A surface that mixes greasy side chains with charged ones asks a binder to cover the first without stranding the second away from water. This site on a Basidiomycota cytidine deaminase poses that problem: its strands carry valine, phenylalanine and methionine, while the neighboring helices mix small nonpolar residues with glutamates and lysines.

Target sequence: MSSSTLTDEESKVLIAGALKARDAAYCPYSDFRVGACLLADTGVFFMGCNVENASYGGTICAERTAVVKAVSEGARRFRAIAVATDLNEACSPCGLCRQVLREFMPQEAPILLVIPAHADAQGQAVEVQTISSSMAALLPMSFGPEHLDKPRNAPSVTTG

The starting design, a helical minibinder of 88 residues: NFREEMEKQADILRRETEGYDAEFAVDMFKAYFRNMVELLKAAKEGDEEAKLKAEMFKALAPVLIEILFKKDPEKGKEALKEFIKALQ

Backbone model:
């Protein structure tokens, strides 16, 4: 099976994990919960939630929380991530989170944007939905670790 | 080497799943086993990448079964039966 293809069972766990992770959010400044669930290439799932700070630049998004927890445990490669918020629409990772994910995920890796169950404009119940995107779609032409491993031009010796 | 890497991965599984409730652990196991079965099938068809991944999943499946037994013995028994069946 391709590393970019999720089974229905994997998608179910990612979605449920992202929604569950929101319950742990520390977001007193925004009241905006975000949860994330990462799938490692070993089959292990890592959940994370947003952790806000009074100094807003110190805030850590749910995606980064999940990544740093997983990396601290020794995981290095991730096949997919799901992200859930309190909005009844898809919400993509922020730019910083996209670059952090790029470090550890292949370009084709699914990024599932979870839309929680809600009522639509007509009052009809809408079940949990997802929009599937990818690392490549969310951060096109991105810089990654492989660029640091490429050969570089030799320095000129004529100017020193 | 493979053995040392699998022992490391087993330790990660035990630590990360300690906080899982039984329902979430069962769902994770189902996702894991579906993937293992598909990798085994691809390996039989000659996919060398799938063969390597299947060996990893086979090595870690007993650890996941152990975890399920601790959380829900009946689900652990079901998982063990499915694992044995998948190897046949």
């Amino acid at each position: 099976m391709s590393s970019s293809t999720l089974t229905d069972e994997e998608s179910k766990v990612l979605i449920a994990g992202a929604l569950k992770a929101r319950d742990a959010a520390y977001c007193p400044y925004s009241d905006f919960r975000v949860g994330a669930c990462l799938l490692a290439d070993t089959g292990v799932f890592f959940m994370g939630c947003n952790v806000e700070n009074a100094s807003y630049g110190g805030t850590i998004c749910a995606e980064r929380t999940a990544v740093v927890k997983a990396v601290s445990e020794g995981a290095r490669r991730f096949r997919a991530i799901a992200v859930a918020t309190d909005l009844n629409e898809a919400c993509s990772p922020c730019g910083l989170c996209r670059q952090v994910l790029r470090e550890f995920m292949p370009q084709e890796a699914p990024i599932l944007l979870v839309i929680p169950a809600h009522a639509d404009a007509q009052g009809q119940a809408v079940e949990v939905q997802t929009i599937s995107s990818s690392m490549a779609a969310l951060l096109p032409m991105s810089f990654g670790p492989e660029h640091l491993d490429k050969p570089r031009n030799a320095p000129s010796v004529t100017t020193g | 080497n493979f053995r040392e890497e699998m022992e490391k991965q087993a330790d990660i599984l035990r630590r990360e799943t300690e906080g899982y409730d039984a329902e979430f652990a069962v769902d994770m196991f189902k996702a894991y086993f579906r993937n293992m079965v598909e990798l085994l099938k691809a390996a039989k068809e000659g996919d060398e990448e799938a063969k390597l991944k299947a060996e990893m999943f086979k090595a870690l499946a007993p650890v996941l079964i152990e975890i399920l037994f601790k959380k829900d013995p009946e689900k652990g028994k079901e998982a063990l039966k499915e694992f044995i069946k998948a190897l046949q």

Every structure here, and every gain, loss or tie, is a computational estimate rather than a measurement. Each trial mutated the best design so far, called the incumbent, and was compared with it. Residues belong to the binder unless identified as the target's.

## Trial 1: Two amides in helix 1

Leu13 to Asn and Glu16 to Gln altered a leucine resting on target Val44 and a glutamate that met target Phe46 and formed a salt bridge with target Lys69. The pair was predicted to be strongly affinity-reducing. No reliable pose emerged, so the cost could not be traced to either residue's contacts.

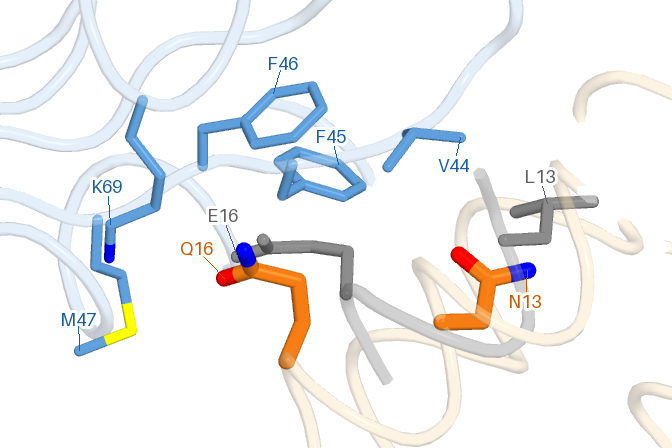
Glu16 to Gln and Leu13 to Asn, with old side chains in gray, new ones in orange, and target residues including Val44, Phe46 and Lys69 in blue. Here and below, any dashes link polar atoms that lie close in one sampled model; the text follows the consensus of the predictions, so the two can differ.

## Trial 2: The loop and helix 2

Tyr20 to Gln changed a loop residue lying against target Met47, and Asp27 to Leu replaced a helix 2 salt-bridge partner of target Lys12. The variant was predicted to bind far better than the starting design and became the incumbent.

Gln20 still met target Met47, Leu27 leaned on target Lys12, and Tyr32 gained a hydrogen bond to the backbone of target Gly43. Leucine may suit the hydrocarbon stem of lysine, although neither mutation was tested alone.

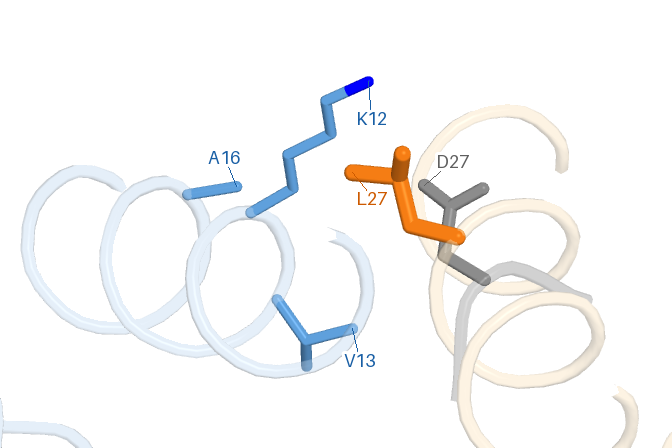
Asp27 to Leu beside target Lys12, Val13 and Ala16.

## Trial 3: Across three helices

Glu16 to Gln returned with Lys53 to Arg, Phe57 to Tyr and Glu82 to Arg. Glu16 had engaged target Phe46 and Lys69. In helix 3, Lys53 had grazed target Ser3 and Phe57 had covered target Gly43, while Glu82 in helix 4 had no regular partner. The binder was predicted to bind more strongly, and all four were kept.

Gln16 gave up the salt bridge but lay against target Val44 and Phe46, Arg53 hydrogen-bonded to target Ser3 despite the like charge of target Arg79 nearby, and Tyr57 made only glancing contacts. A neutral amide may sit more comfortably than a carboxylate on that greasy strand.

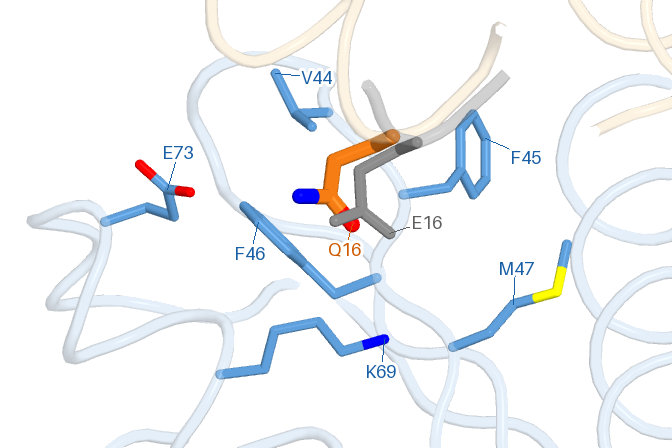
Glu16 to Gln near target Val44, Phe46 and Lys69.

## Trial 4: Positions 15, 24, 27 and 28

Arg15 to Gly came with Phe24 to Lys, Leu27 to Phe and Met28 to Leu. Arg15 had paired with target Glu73, and Phe24 had spanned target Val13, Ala16, Gly17, Lys20 and Met47. Leu27 had touched target Lys12, and Met28 target Val13 and Phe45.

Predicted affinity trailed the incumbent's by a wide margin, and the binder could not be placed with confidence. A charge on the largely nonpolar patch under Phe24 is one suspect, and a helix-loosening glycine another.

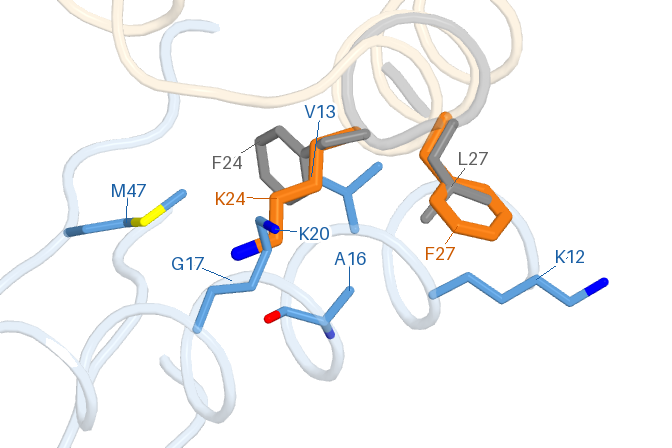
Phe24 to Lys and Leu27 to Phe, overlaid on the earlier pose near target Lys12, Val13 and Met47.

## Trial 5: Shorter side chains

The mutations were Lys8 to Asn, Gln9 to Asn, Tyr32 to Thr and Arg34 to Ala. Lys8 had skimmed target Glu73, Gln9 and Tyr32 had hydrogen-bonded to target Thr42 and Gly43 respectively, and Arg34 had touched target Thr7 and paired with target Glu9.

When these were modeled, the complex was destabilized. Both hydrogen bonds and the salt bridge disappeared, probably for lack of reach, although Asn9 and Ala34 kept some packing.

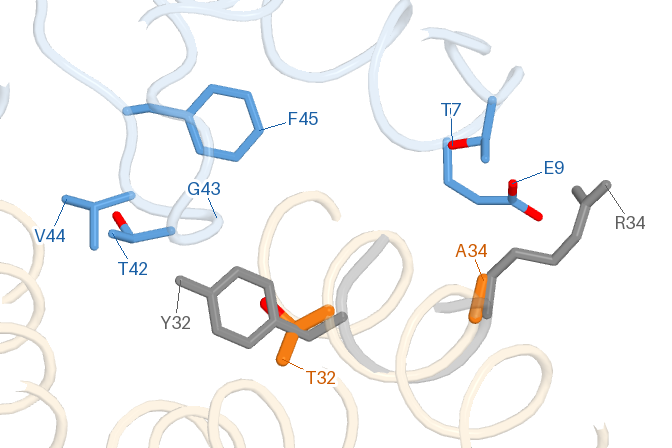
Arg34 to Ala and Tyr32 to Thr with target Thr7, Glu9 and Gly43.

## Trial 6: Aromatic substitutions

Ile12 to Phe, Arg15 to Tyr, Phe24 to Tyr and Glu38 to Trp came together. Ile12 had nestled against target Val44, Phe46 and Glu73, Arg15 had paired with that glutamate, Phe24 had covered its patch, and Glu38 had touched target Met1.

The prediction classed this mutant as sharply affinity-reducing, with no dependable pose. The added bulk may have crowded the interface.

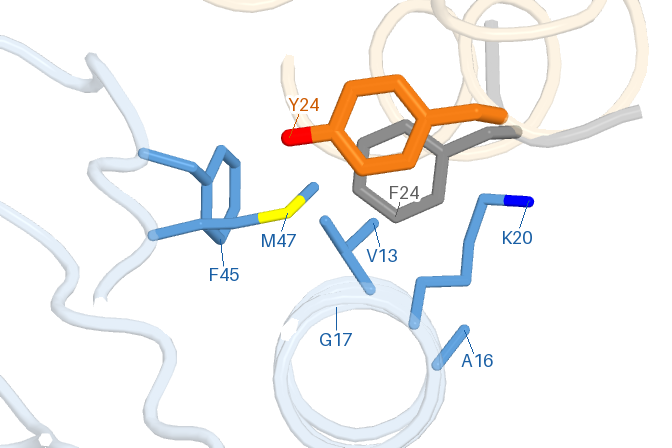
Phe24 to Tyr, superimposed on the earlier pose among target Val13, Gly17 and Met47.

## Trial 7: Two leucines

Leu27 to Val and Leu60 to Met changed one leucine resting on target Lys12 and another, in helix 3, just brushing target Thr42. The target was expected to be bound far worse than by the incumbent. No convincing arrangement was found. Valine's shorter reach and poorer fit in helices could matter, but Met60 cannot be cleared.

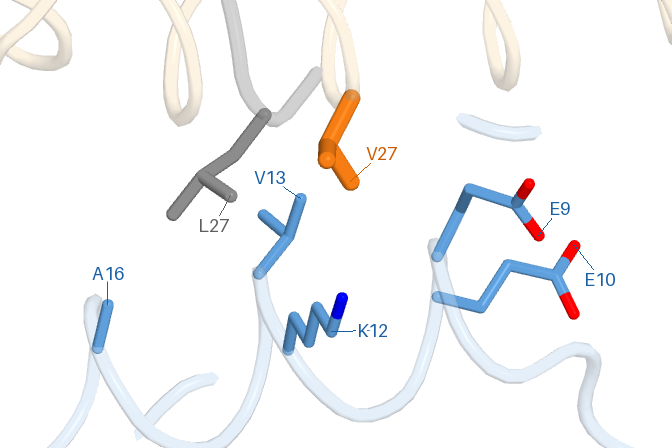
Leu27 to Val near target Lys12, Val13 and Ala16.

## Trial 8: Positions 15 and 39

Arg15 to Lys swapped the salt-bridge partner of target Glu73, while Leu39 to His changed a helix 2 residue with no lasting target contact. This binder was predicted to bind more weakly.

Lys15 hardly reached the glutamate, Gln16 lost target Val44, and Phe24 lost target Met47. Arginine's length and forked tip may be needed here, or His39 may have disturbed the binder's own packing.

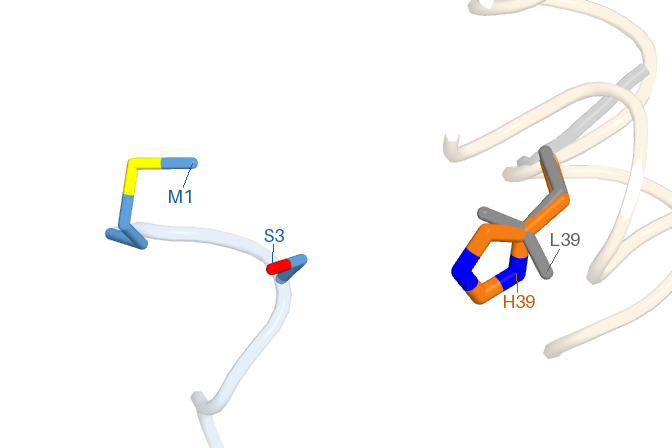
Leu39 to His with target Met1 and Ser3.

## Trial 9: Positions 13 and 57

Leu13 to Phe and Tyr57 to Glu changed residues in light contact, the first with target Val44 and the second with target Glu10, Gly43 and Arg79. Computed affinity fell far short of the incumbent's.

Phe13 settled onto target Gly43 and Val44, but Gln20 lost target Met47 and Met56 lost target Thr42. The ring may have shifted the binder, or Glu57 may have been repelled by target Glu10.

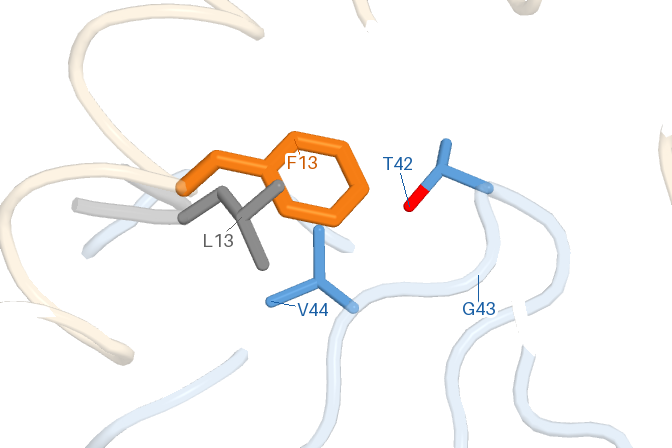
Leu13 to Phe beside target Thr42, Gly43 and Val44.

## Trial 10: Positions 27 and 56

Leu27 to Tyr and Met56 to Leu replaced side chains lying against target Lys12 and Thr42, respectively. The modeled complex was greatly destabilized and its geometry uncertain. Tyrosine may be too large for the space beside the target's helix, though its effect was not isolated.

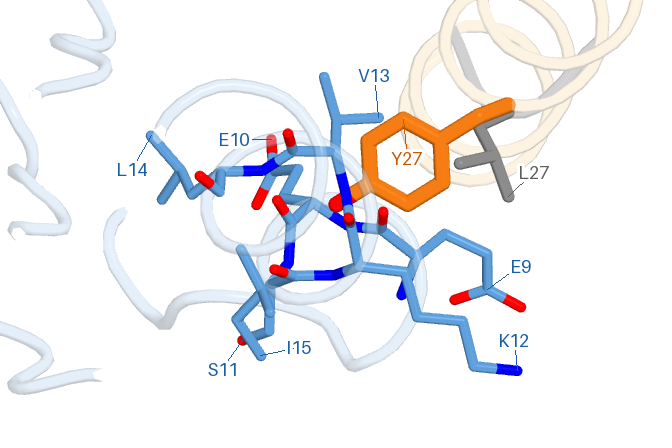
Leu27 to Tyr, placed on the earlier pose near target Glu9, Lys12 and Val13.

## Trial 11: Cations and methionines

Ile12 to Lys accompanied Leu13 to Met, Leu39 to Met and Met56 to Arg. Ile12 had contacted target Val44, Phe46 and Glu73, Leu13 had grazed target Val44, Met56 had met target Thr42, and Leu39 had no stable partner. The set was computed to be heavily affinity-reducing.

Lys12 gained a salt bridge and a backbone hydrogen bond with target Glu73, and Gln16 bonded to the backbone of target Phe45. Yet both stopped packing against target Val44 and Phe46, suggesting that polar bonds could not repay the lost nonpolar cover.

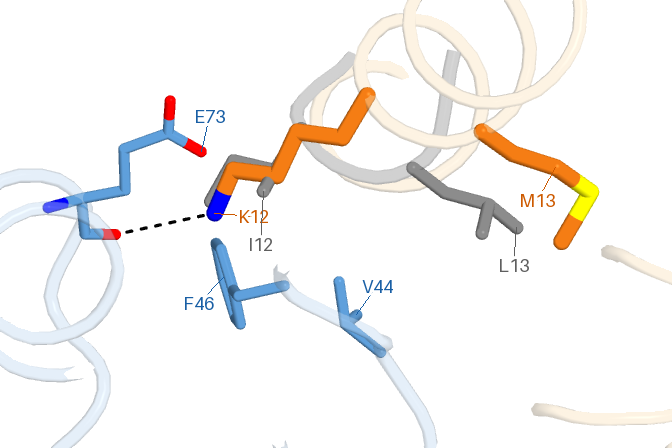
Ile12 to Lys and Leu13 to Met with target Val44, Phe46 and Glu73.

## Trial 12: Positions 16, 24, 38 and 53

Gln16 to Trp and Phe24 to Glu changed residues over the target's Phe46 and Val13 patches, while Glu38 to Asp and Arg53 to His changed the partners of target Met1 and Ser3. Predicted binding was far worse than the incumbent's, with no trustworthy pose. Burying a carboxylate in place of Phe24 would probably be costly.

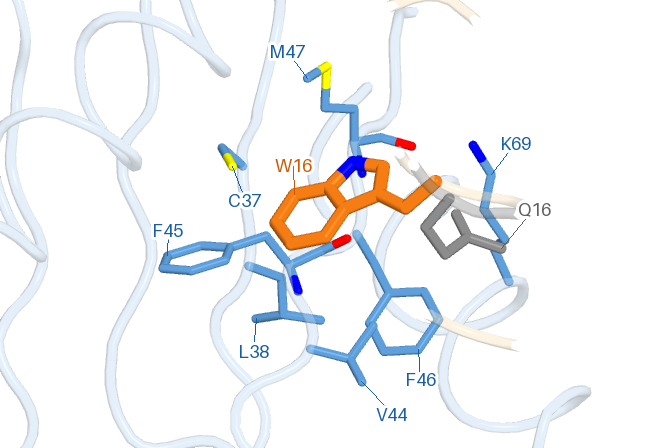
Gln16 to Trp, overlaid on the earlier pose near target Val44, Phe46 and Lys69.

## Trial 13: Amides and acids

Leu13 to Gln and Gln16 to Asn altered neighbors of target Val44. Ala31 to Glu and Arg34 to Glu replaced an alanine tucked against target Glu9 and Glu10 and an arginine paired with target Glu9. The binder was predicted to bind much more weakly and found no clear position. Repulsion between the new glutamates and the target's is a plausible cause.

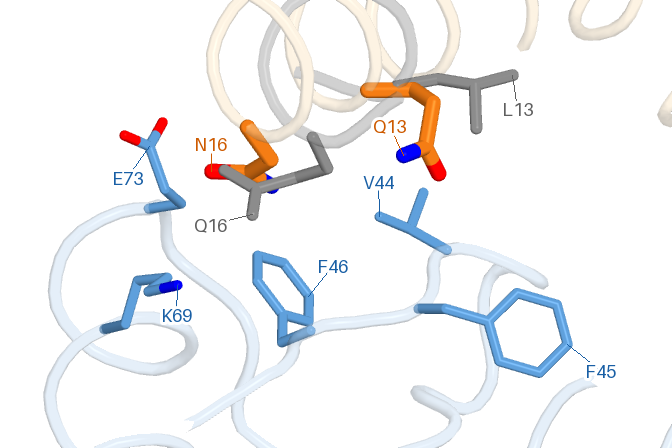
Gln16 to Asn and Leu13 to Gln beside target Val44, Phe45 and Phe46.

## Trial 14: Positions 13 and 62

Leu13 to Asn reappeared with Pro62 to Lys. Leu13 had only brushed target Val44, and Pro62 in helix 3 had no persistent target contact. Predicted affinity exceeded the incumbent's, and both were carried forward.

Neither new residue added a contact, but Tyr32 reached target Phe45 and Leu60 settled on target Gly43, while Met56 left target Thr42. Removing a proline may have let helix 3 seat better. Asn13 and Gln16, the losing pair of trial 1, now coexisted, so their effect apparently depended on the surrounding sequence.

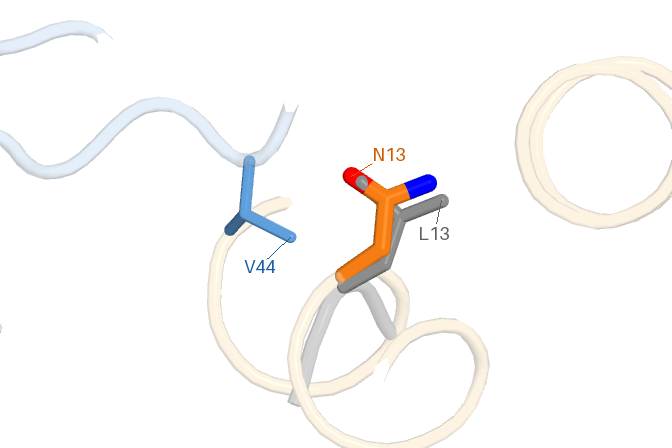
Leu13 to Asn next to target Val44.

## Trial 15: Along helix 2

Phe24 to Arg replaced the ring spanning target Val13 and Met47, and Glu38 to Tyr changed a residue now without a regular partner. Modeling showed a severely destabilized complex with no settled pose. As with Lys, Tyr and Glu at position 24, added polarity may have been unwelcome, here beside the like charge of target Lys20.

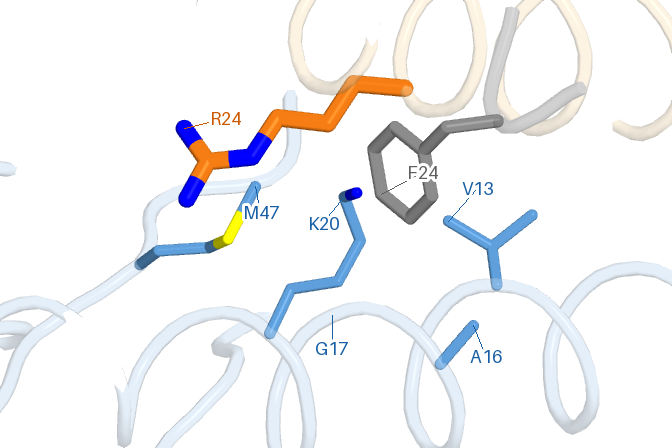
Phe24 to Arg, superimposed on the earlier pose near target Val13, Lys20 and Met47.

## Trial 16: Positions 27 and 32

Leu27 to Lys changed a residue now just skimming target Lys12, Val13 and Ala16. Tyr32 to Leu replaced a ring that touched target Phe45 and hydrogen-bonded to target Gly43. The pair was predicted to be strongly affinity-reducing, and its placement was unresolved. Leucine cannot supply that hydrogen bond, and Lys27 may have repelled target Lys12.

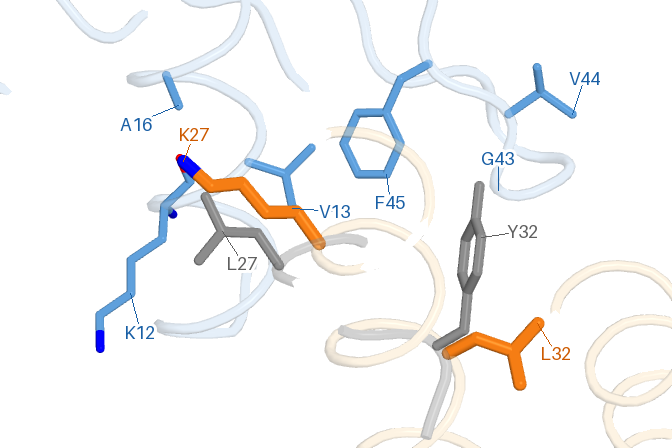
Leu27 to Lys and Tyr32 to Leu, set on the earlier pose with target Lys12, Gly43 and Phe45.

## Trial 17: Positions 40 and 60

Leu40 to Met changed a helix 2 residue with no sustained target contact, and Leu60 to Tyr one resting on target Gly43. The target was expected to be bound about as well as by the incumbent, which stayed. Tyr60 kept that contact and hydrogen-bonded to the backbone of target Thr42, but Gln9 lost its bond to the same threonine, perhaps an even trade.

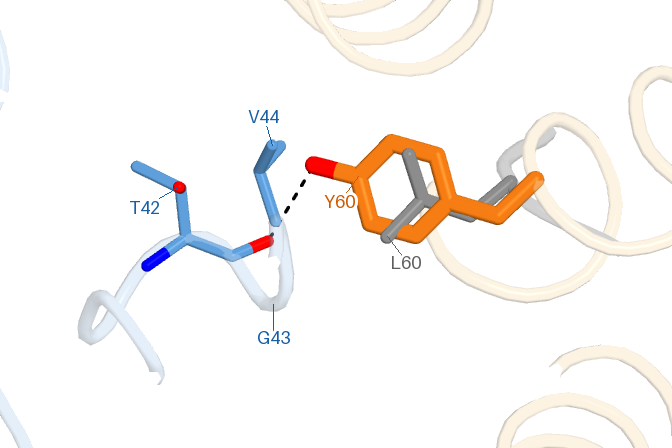
Leu60 to Tyr beside target Thr42, Gly43 and Val44.

## What this target wants

The best design overall came from trial 14: NFREEMEKQADINRRQTEGQDAEFAVLMFKAYFRNMVELLKAAKEGDEEAKLRAEMYKALAKVLIEILFKKDPEKGKEALKRFIKALQ

It carried Leu13 to Asn, Glu16 to Gln, Tyr20 to Gln, Asp27 to Leu, Lys53 to Arg, Phe57 to Tyr, Pro62 to Lys and Glu82 to Arg. It was predicted to bind far better than the start, through a confidently modeled interface.

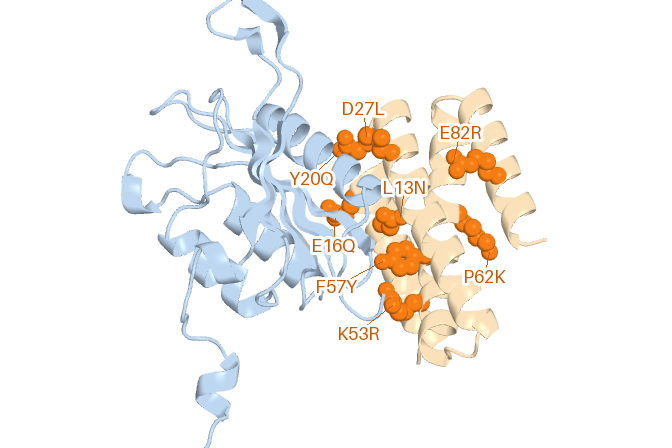
The final complex, with the target in pale blue, the binder in pale orange and side chains that differ from the start as orange spheres.

Because mutations always came in groups, each preference is an inference. The predictions favor uncharged cover for the nonpolar surfaces: Phe24 across target Val13, Ala16, Gly17 and Met47, Met28 on target Val13 and Phe45, Ile12 and Gln16 over target Phe46, and Gln20 against target Met47. Leucine appears to suit position 27, though its light final contacts do not explain why.

Around that center, they favor long, complementary side chains: Arg15 for target Glu73, Arg34 for target Glu9, and Tyr32 for the backbone of target Gly43. Gln9, Asp21, Asn35 and Tyr57 added polar links to target Thr42, Lys20, Glu10 and Arg79, respectively, and helix 3 may do better without its proline.

The predictions argue against charge at positions 12, 24 and 27, acids at 31 and 34, shortening the polar anchors, and buying new hydrogen bonds at the expense of nonpolar packing.